Reading a minibinder interface, side chain by side chain

The surface this binder covers is mostly loop, bordered by helical stretches and a little strand, and it mixes acidic, polar and hydrophobic side chains. It belongs to a bacterial bifunctional deaminase-reductase C-terminal domain-containing protein from Bacteroidales.

Target sequence: MGKVQILAVLTMDGCHSSELYGKAYEDLRLDRCDIDKIGENALYHVTPDYSISMLDEWRKDNTNICYLAEATPDNSDYINGLLRMRVVDEIILYTVPFISGTGRHFFKSALPEARWTLSSQKSYSNGVYRSIYTRKETMK

Starting minibinder, 82 residues: SPSSAAAKVEKMSKKLLRHLKAAKEYGYTKDSVSGLGSSFDFDTLDFDDDNILFDFAKKTTLNFSRKNSKGKEVEVTIEMTQ

All structures and binding changes here are computed, not measured in the lab. Each candidate is made from and compared with the template, the best design so far. Residues belong to the binder unless identified as the target's.

1. With Glu75 to Ala and Thr77 to Leu in place on strand 3, predicted binding falls. Position 75 only grazes target Glu40 either way. Leu77 loses threonine's backbone hydrogen bond to target Asn64, and Val76 comes off target Leu43, suggesting a loosened strand. The starting design remains the template.

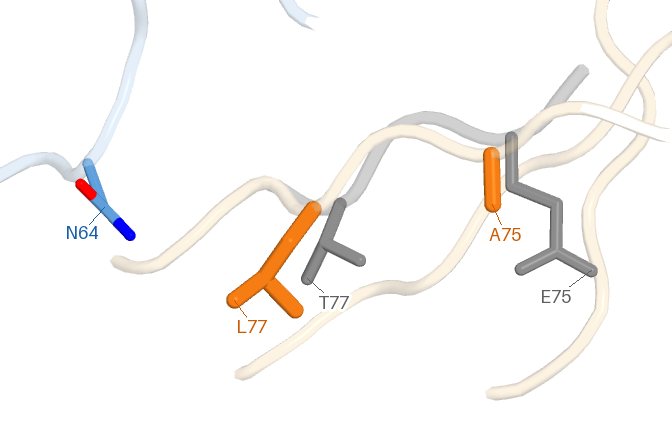
Thr77 to Leu and Glu75 to Ala near target Asn64, with old side chains gray, new ones orange and the target blue. Here and below, any dashes link polar atoms that lie close in one sampled model; the text counts only contacts that most of the models share.

2. Following Ala23 to Met in helix 1, this binder is predicted to bind far less tightly. Alanine just brushes target Leu43, and with methionine no reliable binding pose emerges. There may be too little room for a long side chain.

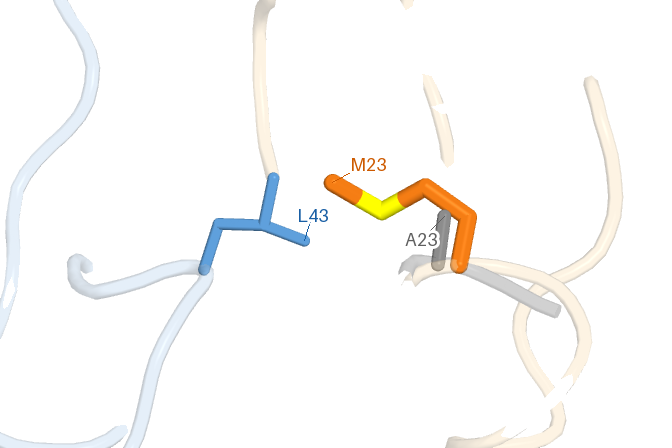
Ala23 to Met, laid onto the template's pose beside target Leu43.

3. With Tyr28 to Met in a loop and Thr81 to Leu on strand 3, the binder is expected to bind much less tightly. Tyr28 lightly touches target Glu40, Ala42 and Leu43, while Thr81 hydrogen-bonds to target Asn62 through backbone and side chain. Losing threonine's hydroxyl may matter, but the new pose is uncertain and either substitution could be responsible.

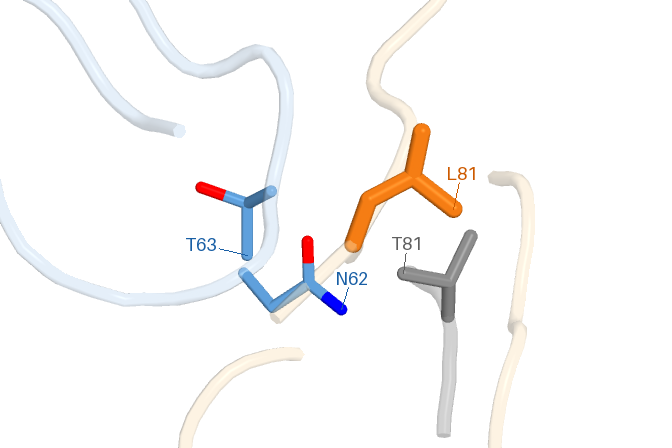
Thr81 to Leu, laid onto the template's pose beside target Asn62 and Thr63.

4. The mutant carries His19 to Phe in helix 1 and Val76 to Ser on strand 3; modelled binding is greatly diminished. His19 hydrogen-bonds to target Tyr44 and nestles against it and target Ile65, while Val76 meets target Leu43. Phenylalanine cannot make that bond and serine offers little hydrophobic surface, which may explain why no dependable pose results.

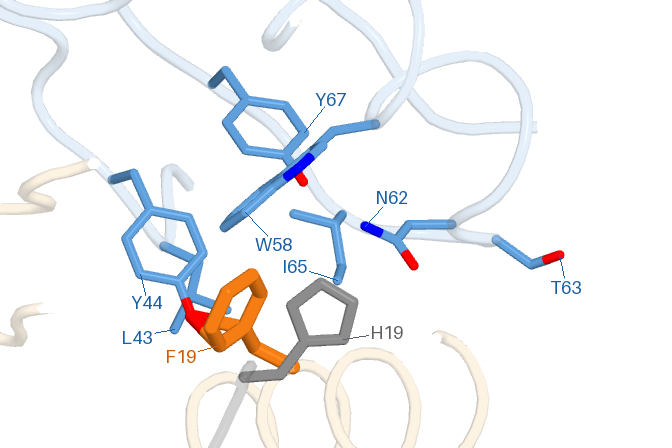
His19 to Phe among target Leu43, Tyr44, Trp58 and Ile65.

5. The variant pairing His19 to Phe with Glu79 to Arg is predicted to show far weaker binding than the template. On strand 3, Glu79 pairs its backbone with target Asn64; the candidate's contacts are unresolved. Phe19 recurs and is the natural suspect, although the charge reversal may also contribute.

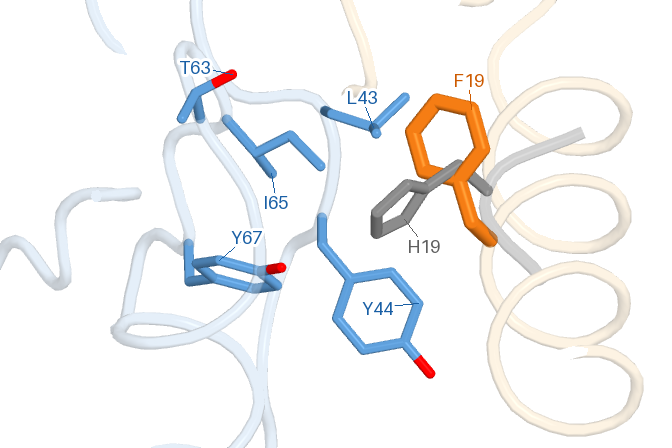
His19 to Phe beside target Leu43, Tyr44, Thr63, Ile65 and Tyr67.

6. Computed against the template, Lys15 to Tyr with His19 to Leu, both in helix 1, is strongly negative for binding. Tyrosine cannot keep lysine's salt bridge to target Asp61, nor leucine the hydrogen bond to target Tyr44. Either loss could underlie the binder's uncertain placement.

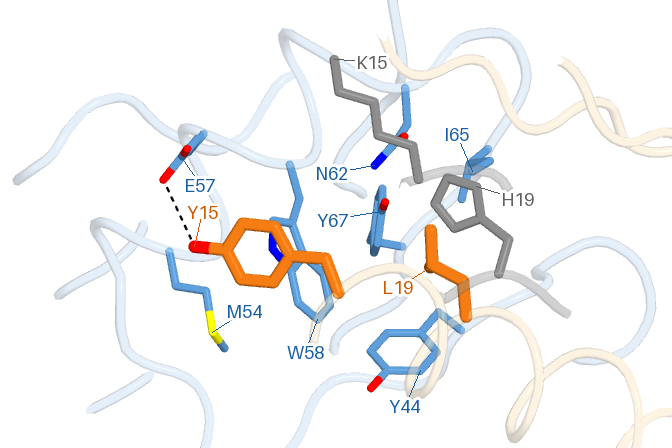
His19 to Leu and Lys15 to Tyr near target Tyr44, Glu57, Trp58 and Ile65.

7. With Ala22 to Ile in helix 1 and Met80 to Phe on strand 3, predicted binding rises. Alanine rests on target Tyr44, and isoleucine also reaches target Leu43. Met80 skims target Asn62 and Thr63, whereas Phe80 makes no lasting contact. Meanwhile Ile78 leaves target Leu43, and Glu79 loses contacts with target Asn64. This comparison cannot separate the substitutions, and both enter the template.

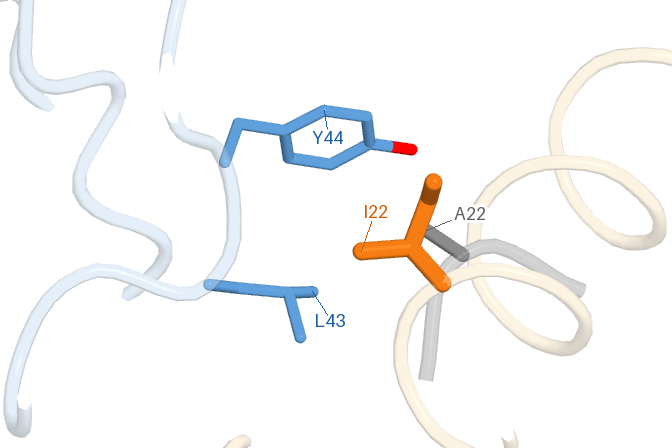
Ala22 to Ile beside target Leu43 and Tyr44.

8. Following Val76 to Leu and Glu79 to Arg, this binder is predicted to bind far less tightly. In the new template, Val76 lies against target Ile65 and Glu79 hydrogen-bonds to target Asn62. Extra bulk or reversed charge may disturb strand 3, but there is no trustworthy pose to show how.

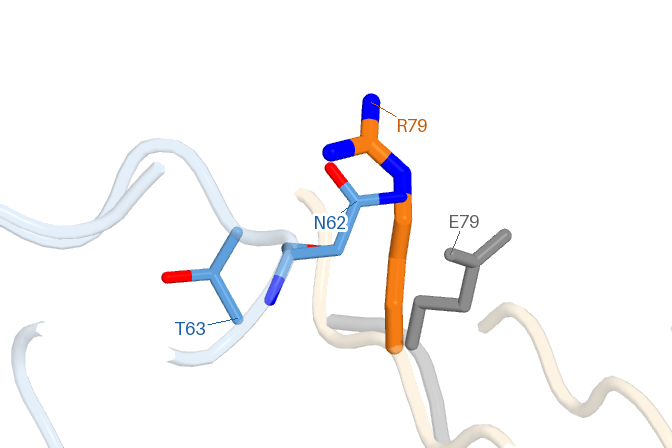
Glu79 to Arg, laid onto the template's pose beside target Asn62 and Thr63.

9. With Lys15 to Met and Val76 to Met, the binder is expected to bind much less tightly. Lys15 now forms salt bridges with target Glu57 and Asp61 and leans on target Trp58. Methionine offers similar reach without the charge, and at 76 it may crowd target Ile65. The candidate finds no settled position.

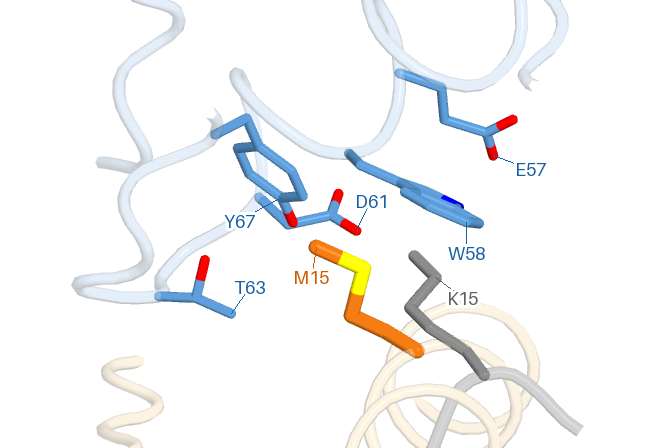
Lys15 to Met near target Glu57, Trp58 and Asp61.

10. The mutant carries Arg66 to Asn on strand 2; modelled binding is sharply diminished. Arginine hydrogen-bonds to the backbone of target Glu40. Asparagine is probably too short to reach it, and this substitution alone leaves the pose in doubt.

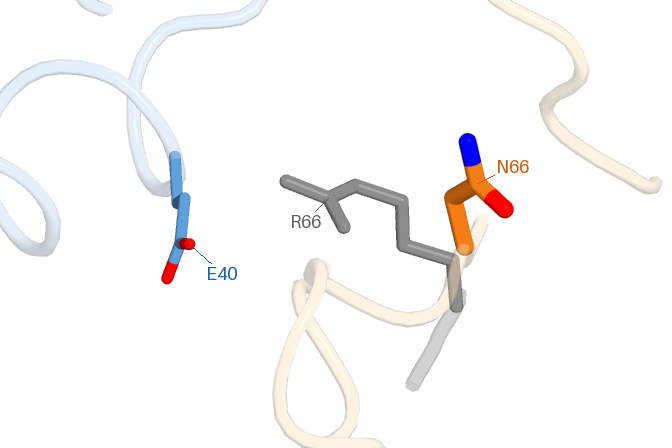
Arg66 to Asn beside target Glu40.

11. The variant with Lys15 to Ile and Ile22 to Phe is predicted to show far weaker binding than the template. Position 15 again loses the charge that suits target Glu57 and Asp61, and a ring at 22 may overfill the space by target Leu43 and Tyr44. Without a reliable pose, both explanations remain tentative.

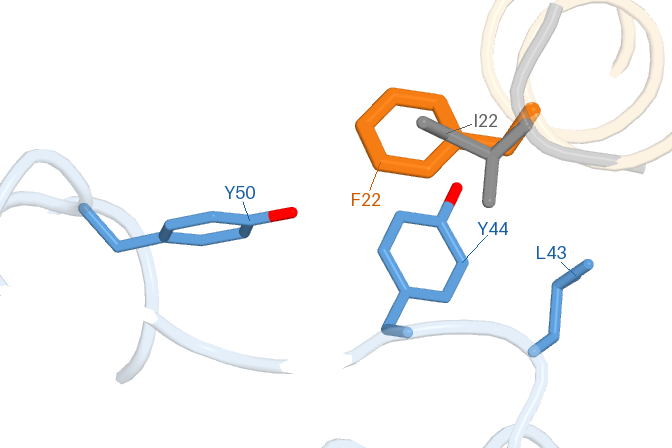
Ile22 to Phe beside target Leu43, Tyr44 and Tyr50.

12. Computed against the template, Arg18 to Met in helix 1 with Glu79 to Ser is strongly negative for binding. Arg18 lies across target Met54 and Trp58, and Glu79 engages target Asn62. Arginine's flat, charged tip may suit the tryptophan ring, and serine may fall short of its partner, but the candidate cannot be placed with confidence.

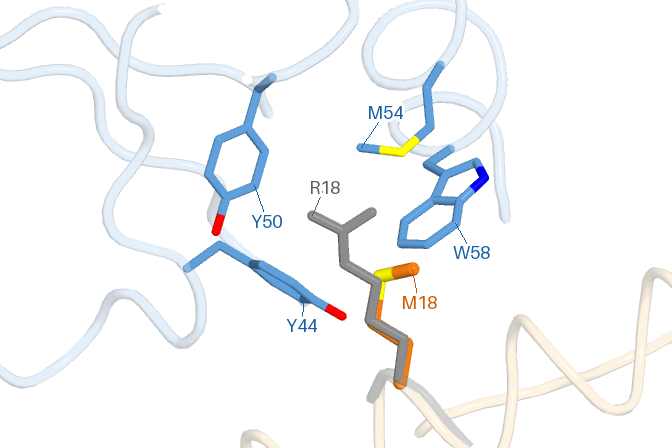
Arg18 to Met, laid onto the template's pose near target Tyr44, Tyr50, Met54 and Trp58.

13. With Ile22 to Ala in place, predicted binding rises. Alanine keeps contact with target Leu43 and Tyr44, and Arg18 gains packing and a backbone hydrogen bond with that tyrosine, perhaps because the helix sits closer. This becomes the template. It differs from the start only by Phe80, which therefore appears to account for the gain in candidate 7, though no direct contact explains why.

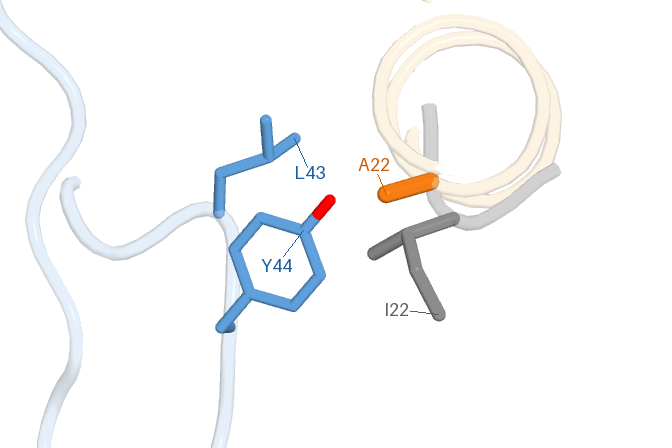
Ile22 to Ala beside target Leu43 and Tyr44.

14. Following Lys11 to Asn and His19 to Met in helix 1, this binder is predicted to bind far less tightly. Lys11 forms a salt bridge with target Glu57, while His19 hydrogen-bonds to target Tyr44 and sits against target Trp58 and Ile65. No convincing pose remains, plausibly because the charge and the polar ring are gone.

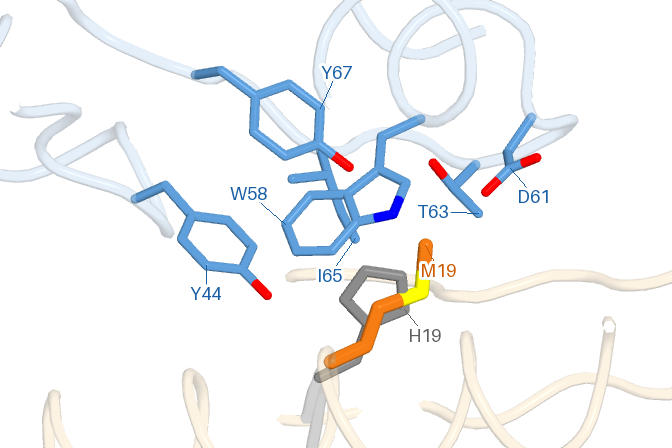
His19 to Met among target Tyr44, Trp58 and Ile65.

15. With Thr77 to Lys, the binder is expected to bind much less tightly. Backbone pairing with target Asn64 gives way to a glancing touch, and the pose shifts. Val74, Glu79 and Phe80 gain packing, but Lys15 comes off target Trp58, Arg18 loses packing with target Tyr44, and Arg66 loses its bond to target Glu40. As candidate 1 also suggests, β-branched threonine may hold the strand in shape for pairing.

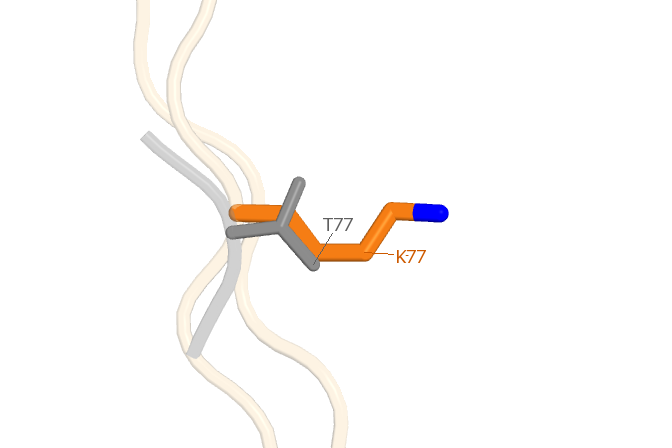
Thr77 to Lys, with the old binder laid onto the new pose.

16. The mutant carries Tyr26 to Lys in helix 1 and Lys30 to Leu on strand 1; modelled binding is greatly enhanced. Tyrosine rests against target Leu43 and His45, whereas lysine hydrogen-bonds to target His45 and the backbones of target Gly39 and Ala42. Lys15 also regains its salt bridge to target Glu57. Lysine's amino group suits backbone carbonyls, a plausible source of the gain. Position 30 has no steady target contact before or after, but could help through the fold. Both substitutions are kept.

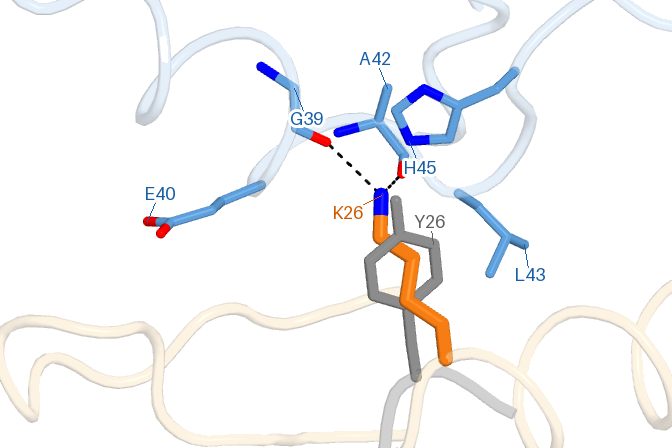
Tyr26 to Lys among target Gly39, Glu40, Ala42, Leu43 and His45.

Candidate 16 is the best overall, predicted to bind far better than the start. It carries Tyr26 to Lys, Lys30 to Leu and Met80 to Phe.

Final sequence: SPSSAAAKVEKMSKKLLRHLKAAKEKGYTLDSVSGLGSSFDFDTLDFDDDNILFDFAKKTTLNFSRKNSKGKEVEVTIEFTQ

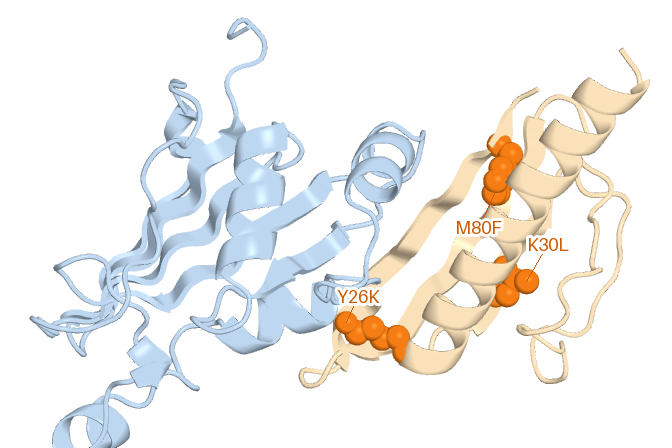
The final complex, with the target pale blue, the binder pale orange and side chains that differ from the start as orange spheres.

Along helix 1, the predictions favor lysines at 11 and 15 facing the target's acidic Glu57 and Asp61 patch, with Arg18 and His19 against target Tyr44 and Trp58. They favor small alanines at 22 and 23, and a long hydrogen-bond donor, Lys26, tested only alongside Leu30.

On the strands, they favor Arg66 reaching the backbone of target Glu40, Thr77 and Glu79 pairing with target Asn64 and Asn62, hydrophobic Ile78 between them, and Phe80 alongside. They disfavor bulk at 22 or 23, asparagine at 66 and replacing Thr77. Every candidate that trades Lys15 or His19 for a more hydrophobic residue is also predicted to bind far worse, although each carries a second substitution.